# Edits to a minibinder against a Gulosibacter N-acetyltransferase

The target is an N-acetyltransferase from Gulosibacter.

Target sequence: MTQANASDTTPAEYSYSKDPGNNRYVVHYDDEIVGFASYRELADGVHFDHTVVDQAHQGTGVASKLVRFALDDFERTSKLALIPDCSYVDAWLKRHPDYQHLTEARA

Starting binder sequence: SKKEEEQLEAYISAIDFFLNNIEKKKNMSESEVRFQLRIREVIEKFVKEGRLSEKDKKKFEEFKKDLEEIKEEKEKKAAQ

Computed backbone of the complex, before any changes:
Amino acid sequence: MTQANASDTTPAEYSYSKDPGNNRYVVHYDDEIVGFASYRELADGVHFDHTVVDQAHQGTGVASKLVRFALDDFERTSKLALIPDCSYVDAWLKRHPDYQHLTEARA
Amino acid sequence: SKKEEEQLEAYISAIDFFLNNIEKKKNMSESEVRFQLRIREVIEKFVKEGRLSEKDKKKFEEFKKDLEEIKEEKEKKAAQ
């Protein structure tokens, strides 16, 4: 009855993805990159060193969702220890105890 | 403030990654170029406030040069 009309109108929304060629996870608002969480793989683990969200999109919960997306993917794709060099990721882990096991290497 | 200092550090790290990833610069999407231009704009404000070290100023000048070259190359390809 109304399905065809609903499919033509998509509200602006955030999407999250991995950009491994640039060692980061990114968030888009529609077709625009508006933030990232970067990492570096070193001998002692994977260092999550920076989290950036464009000023216009701060305060919307996007940074927290980006970190959650990144750490969910990290858990699936790496056995190395997560090293939270970034103060945002470090604080995020303290607020989310279910993710704290990621700071130790996994067999 | 501390929040502003962390933002500056993150943006400086972003341009450092840009500078060290030459092959990715060649394939940069239009949305990535626009994002890098927004980073440039933010860092320009910190420069005007005198908040960058001399090392970071040199890094930022190199970033601006490389970003402008990418813009010009994309403009040449679009202007068939």

All structures and outcomes here are computed predictions of the binding interface, not measurements.

## The binder's loop and charged contacts

The N21S variant is predicted to keep the affinity of the template, the best design so far and at this point the starting sequence. Binder Asn21 lies in a loop with no steady target contact, and serine only grazes target Asn22. Binder Ser31 gains a hydrogen bond to the backbone of target Asp31, while binder Lys24 loses one to that of target Gly21. The edit is not kept.

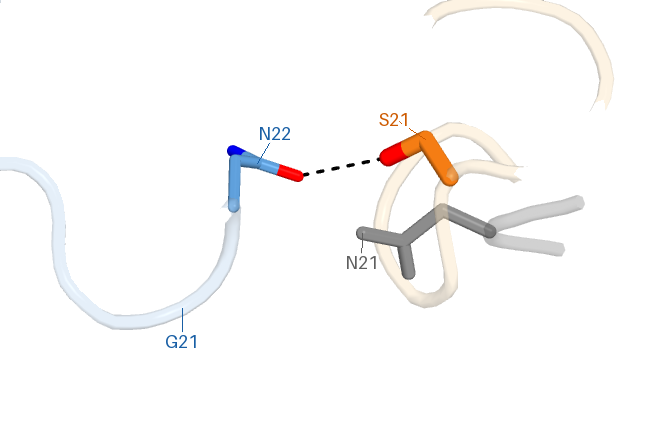
N21S near target Gly21 and Asn22, with the old side chain gray, the new one orange and target residues blue. Only one of the repeated predictions is pictured each time, with dashes for its possible hydrogen bonds; the description keeps to bonds found in a majority of the models.

Computed against the template, E32T is negative for binding and is dropped. Binder Glu32, in helix 3, forms a salt bridge with target Arg24 and packs against target Ile33. The variant has no reliable pose, plausibly because threonine is too short and lacks the charge to pair with arginine.

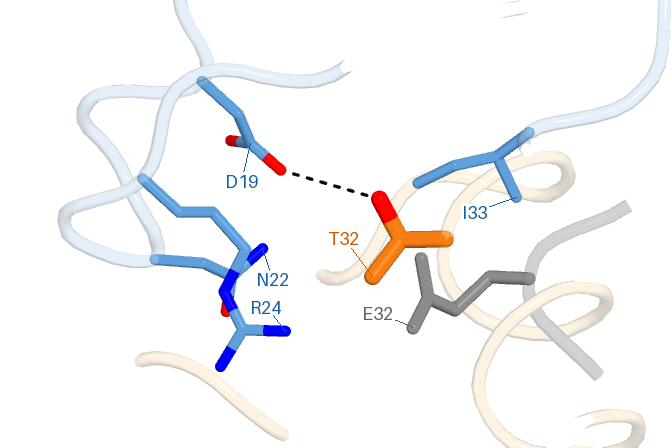
E32T with target Asp19, Asn22, Arg24 and Ile33.

The K24E, R38W variant is a weaker predicted binder than the template, which stands. Binder Lys24, in helix 2, rests on target Gly21 and Asn22. Binder Arg38, in helix 3, makes salt bridges with target Glu32 and Asp54 and a hydrogen bond to the Ile33 backbone. The variant cannot be placed with confidence. Removing positive charge beside acidic residues is a likely cost, but either edit could be responsible.

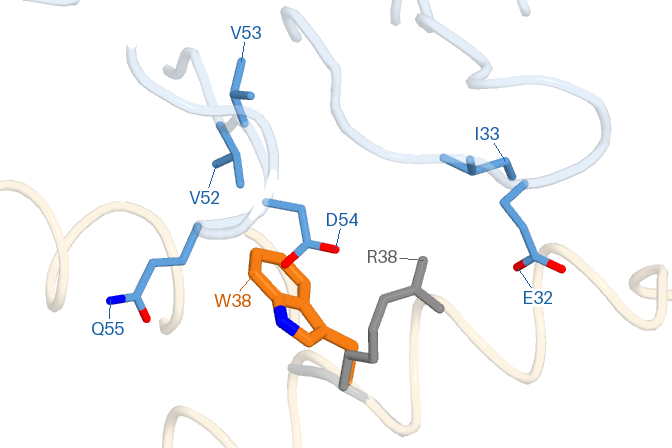
R38W laid onto the earlier pose, near target Glu32, Ile33 and Asp54.

The R38A variant is expected to lose affinity and is discarded. Alanine gives up the arginine's salt bridges and backbone hydrogen bond and only brushes target Asp54. Binder Lys24 also loses its bond to target Gly21. This acidic patch appears to need a long, positive side chain.

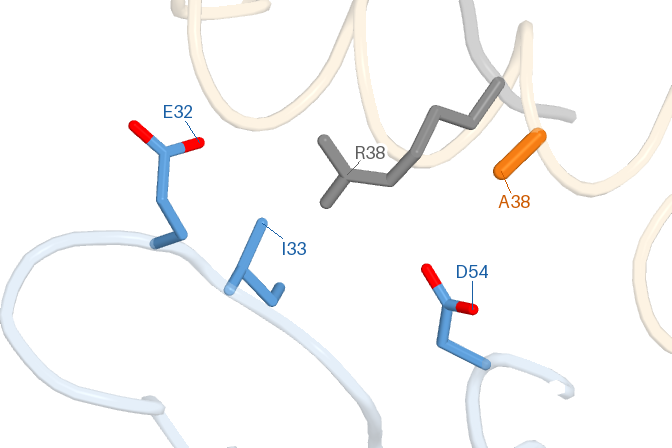
R38A with target Glu32, Ile33 and Asp54.

## Helix 1 against the target's strands

S13Y is flat for computed binding, leaving the template unchanged. Binder Ser13 touches and hydrogen-bonds to target His50, whereas tyrosine packs against His50 and Ser38 without that bond. The added packing may simply offset the lost polar contact.

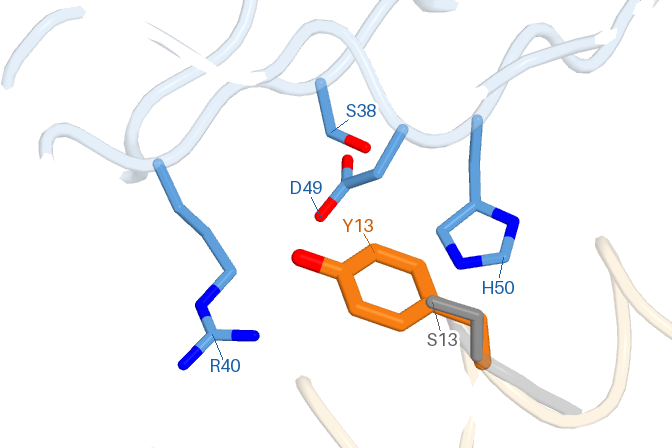
S13Y with target Ser38, Arg40, Asp49 and His50.

Set against the template, the F17Y variant is a far stronger predicted binder and replaces it. Binder Phe17 packs on target Asn22 and Asn23. Tyrosine instead lies against target Arg24, Phe36, Ser38 and His50 and hydrogen-bonds to the Asn22 backbone. Contacts shift elsewhere too: binder Gln7 and Ser31 gain hydrogen bonds to target Gln55 and Glu32, respectively, and binder Arg38 loses its salt bridge to target Glu32. The gain may owe more to the ring's new seating than to the hydroxyl bond itself.

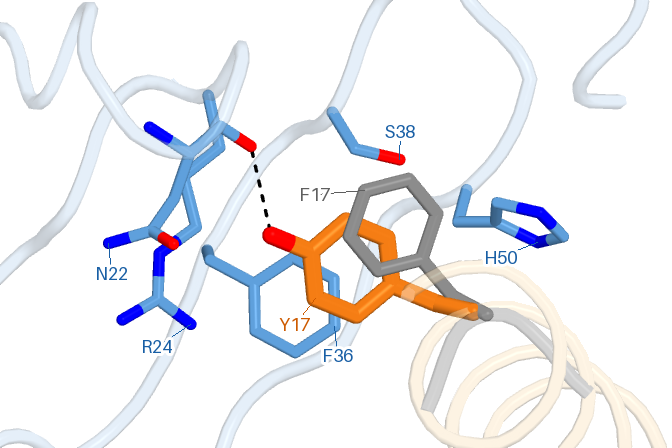
F17Y with the old binder laid onto the new pose, among target Asn22, Arg24, Phe36, Ser38 and His50.

The Y11F, S13G variant is predicted to gain a great deal of affinity and becomes the template. Binder Phe11 retains the tyrosine's packing on target Val52 but not its hydrogen bond to the Gln55 backbone. Binder Gly13 loses the serine's side-chain bond to target His50 while keeping the one from its own backbone. The contacts are mostly losses and do not explain the gain. Smaller side chains might let the helix sit closer, but neither edit can be credited alone.

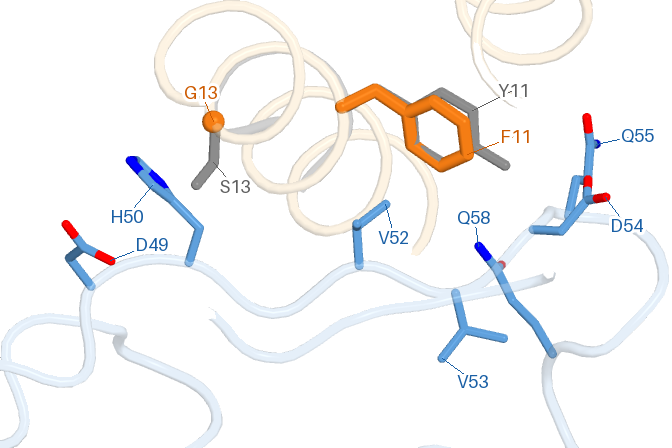
Y11F and S13G near target His50, Val52 and Gln55.

## Anchors on helices 1 and 3

In the computed comparison, Y17M with S31Y is strongly negative for binding and is set aside. Methionine removes the ring that binder Tyr17 lays across the target's strands. Tyrosine adds bulk in helix 3, where binder Ser31 hydrogen-bonds to target Glu32 and the Ile33 backbone. No dependable pose emerges, and the lost ring, crowding or both could be the cause.

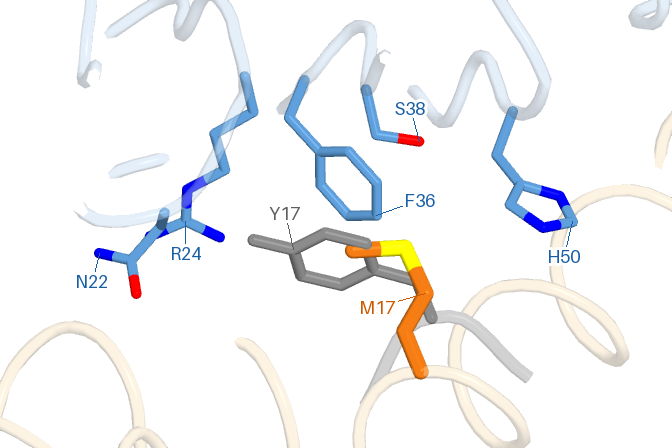
Y17M with target Asn22, Arg24, Phe36, Ser38 and His50.

The Q7E, Y17F variant is modelled as equivalent to the template and is not adopted. Binder Glu7 keeps the glutamine's hydrogen bond to target Gln58 and adds one to Gln55. Binder Phe17 loses the backbone bond to target Asn22 and the contact with His50, yet still packs on Arg24, Phe36 and Ser38. The hydroxyl may be dispensable once the ring is seated, or the two edits may cancel.

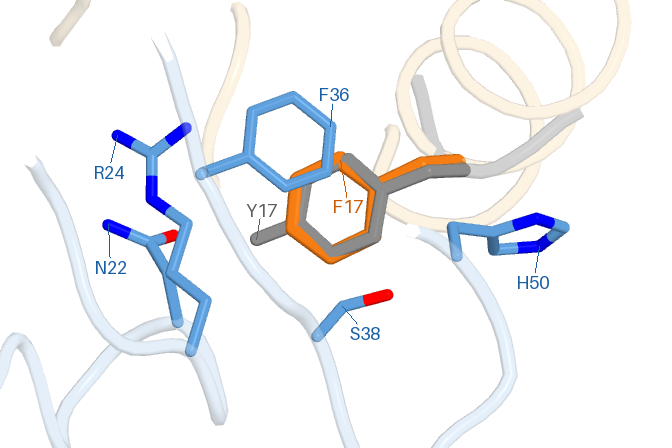
Y17F with target Asn22, Arg24, Phe36, Ser38 and His50.

## The rim and positions beyond it

The E41K variant is expected to match the template's affinity and is not retained. Neither side chain at this position in binder helix 3 touches the target steadily, which probably explains why reversing the charge matters little.

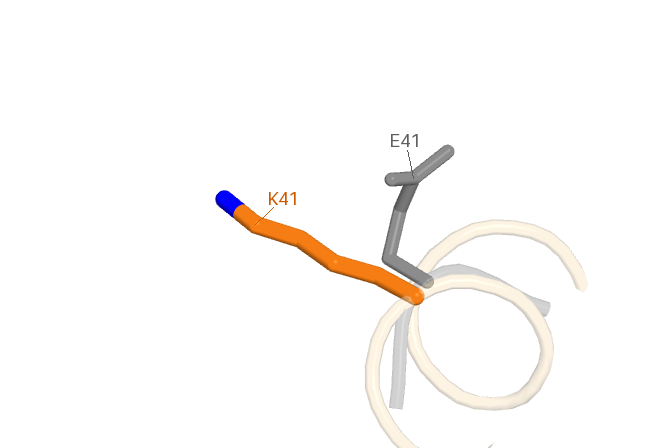
E41K, with no target residue close enough to draw.

Q7E with I15L is computed to be positive for binding, and both edits enter the template. Binder Glu7 again hydrogen-bonds to target Gln55 and Gln58, whose amides suit a carboxylate partner. Binder position 15 has no steady target contact as isoleucine or leucine. Nearby, binder Ala10 gains packing on target Val52, and Phe11 on target Gln55. Leucine could help helix 1 settle, though the two contributions cannot be separated.

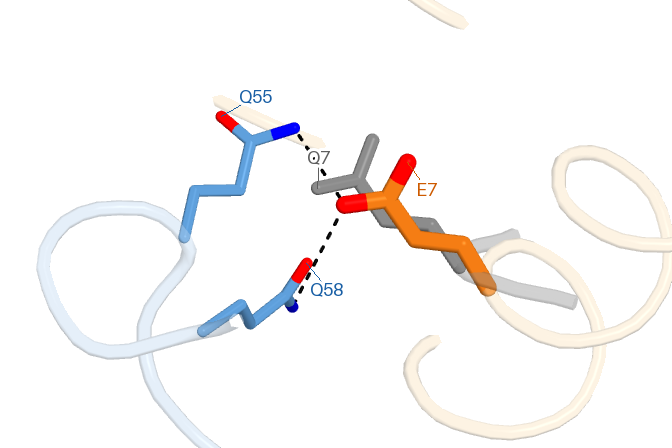
Q7E with target Gln55 and Gln58.

The K55E variant is a predicted equal of the template, which stays in place. Binder position 55, in helix 4, makes no steady target contact with either charge.

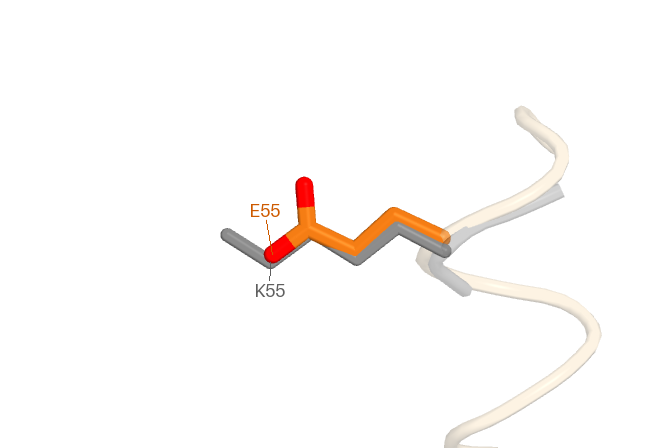
K55E, with no target residue close enough to draw.

## Polar contacts along the target's strands

The S31A, V33L variant is predicted to hold the template's affinity and is not taken forward. Binder Ala31 gives up the serine's hydrogen bonds to target Glu32 and the backbones of Asp31 and Ile33, and packs on Ile33 instead. Binder Arg38 regains its salt bridge to target Glu32, which may compensate. Binder position 33 has no steady target contact before or after.

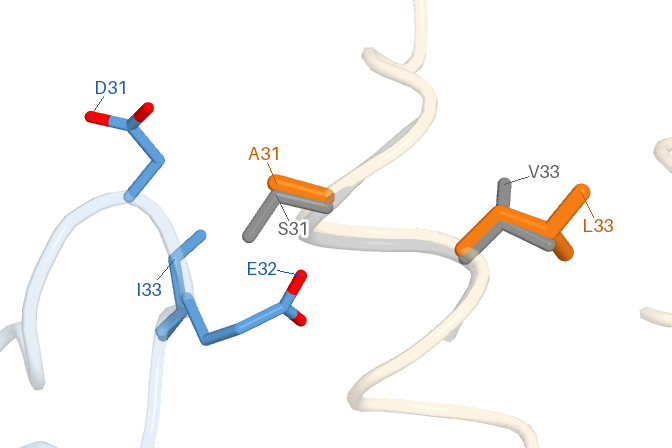
S31A and V33L near target Asp31, Glu32 and Ile33.

S31A alone is also flat for computed binding and is left out. The same hydrogen bonds give way to packing on target Ile33, and the same salt bridge returns. The serine's hydroxyl thus seems replaceable, and V33L appears to add little.

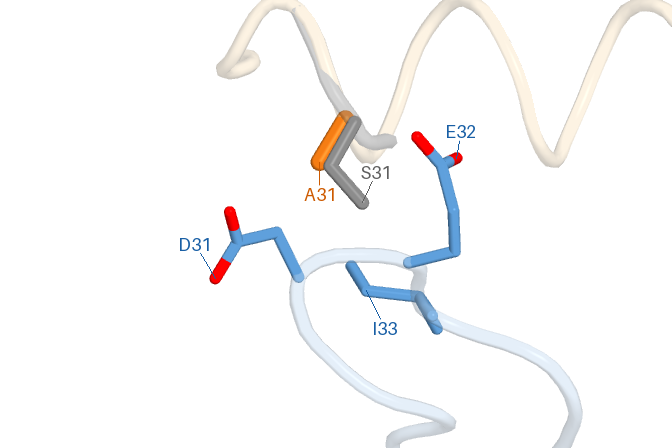
S31A with target Asp31, Glu32 and Ile33.

The D16N, I43L variant is modelled to bind about as well as the template, so neither edit is kept. Binder position 16 only skims target His50 as aspartate or asparagine, and position 43 has no steady contact. Binder Glu9 gains a hydrogen bond to the backbone of target Ser87, with no evident benefit.

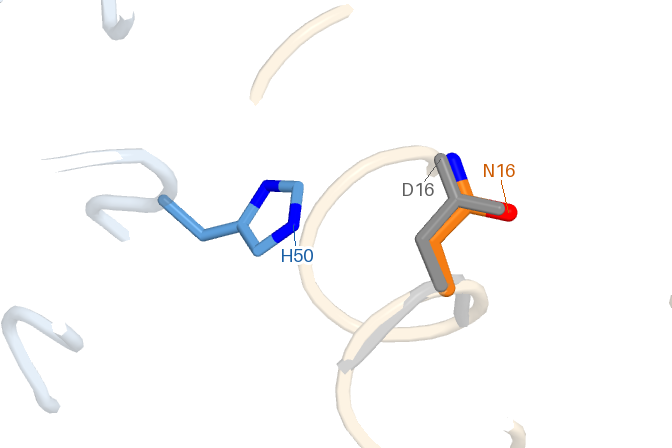
D16N beside target His50.

## Helix 3 near target Ile33 and Asp54

The R38W variant is expected to lose much of the template's affinity and is rejected. Binder Arg38 pairs with target Asp54 and hydrogen-bonds to the Ile33 backbone, and with tryptophan the complex has no trustworthy pose. Since alanine also fares worse here, the site seems to need arginine's charge and hydrogen bonding, which bulk cannot replace.

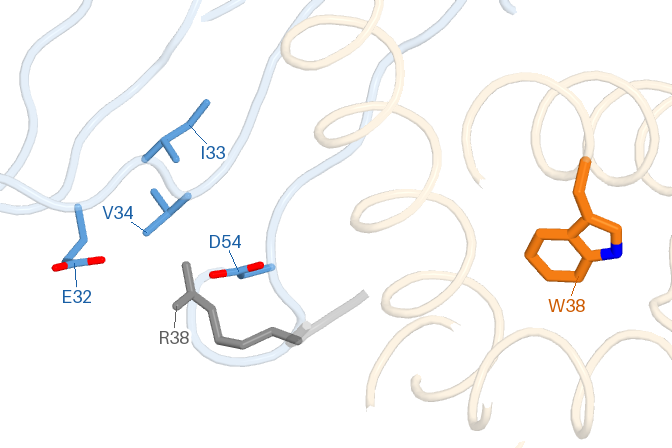
R38W laid onto the earlier pose, with target Glu32, Ile33, Val34 and Asp54.

Computed against the template, E9M with F35A is sharply negative for binding and is not kept. Methionine removes the hydrogen bond from binder Glu9 to target Ser87. Alanine removes the ring of binder Phe35, which packs on target Ile33, Val34, Gly35, Phe36 and Asp54. The variant's pose is uncertain. Losing that broad nonpolar contact is the likelier cause, although neither edit is tested alone.

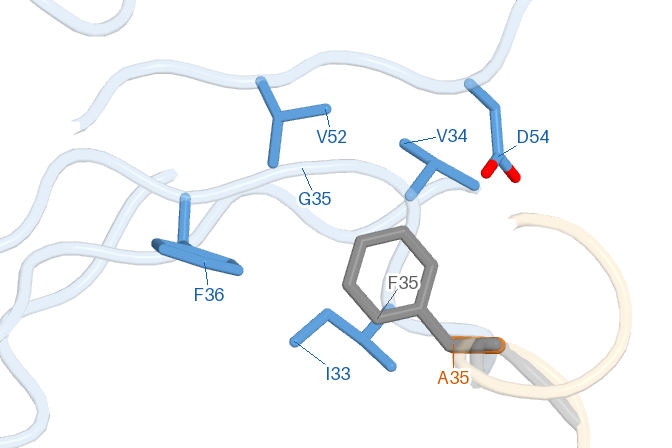
F35A laid onto the earlier pose, with target Ile33 through Phe36, Val52 and Asp54.

## The whole interface

The best design carries Q7E, Y11F, S13G, I15L and F17Y, all in helix 1. It has a confidently modelled interface and is predicted to bind far better than the starting design.

Final binder sequence: SKKEEEELEAFIGALDYFLNNIEKKKNMSESEVRFQLRIREVIEKFVKEGRLSEKDKKKFEEFKKDLEEIKEEKEKKAAQ

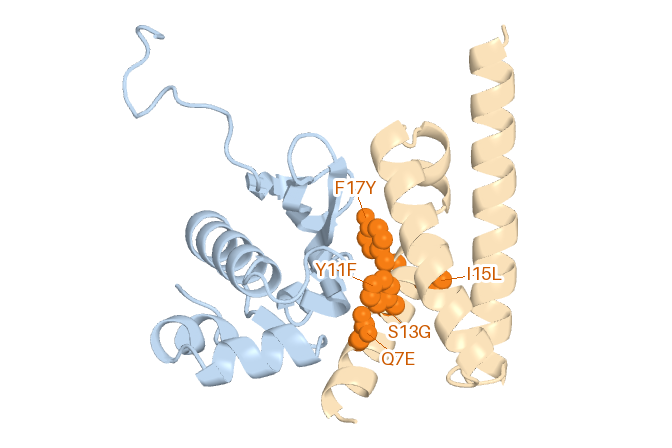
The final complex, with the target pale blue, the binder pale orange and side chains that differ from the start as orange spheres.

The predictions favor aromatic rings laid against the target's strands: tyrosine at binder position 17 over target Arg24, Phe36 and Ser38, and phenylalanine at 11 on target Val52 and at 35 along target Ile33 to Phe36. They favor glycine at 13 together with Phe11, and glutamate at 7, facing target Gln55 and Gln58, together with Leu15.

They also favor complementary charges on helix 3, with binder Glu32 opposite target Arg24 and binder Arg38 opposite target Asp54. Binder position 31 accepts serine or alanine, and charge reversals away from the interface, at 41 and 55, change little. The edits to avoid are those that remove the charge at binder position 32 or 38 and, on the weaker evidence of paired edits, those that remove the ring at 17 or 35 or add bulk at 31.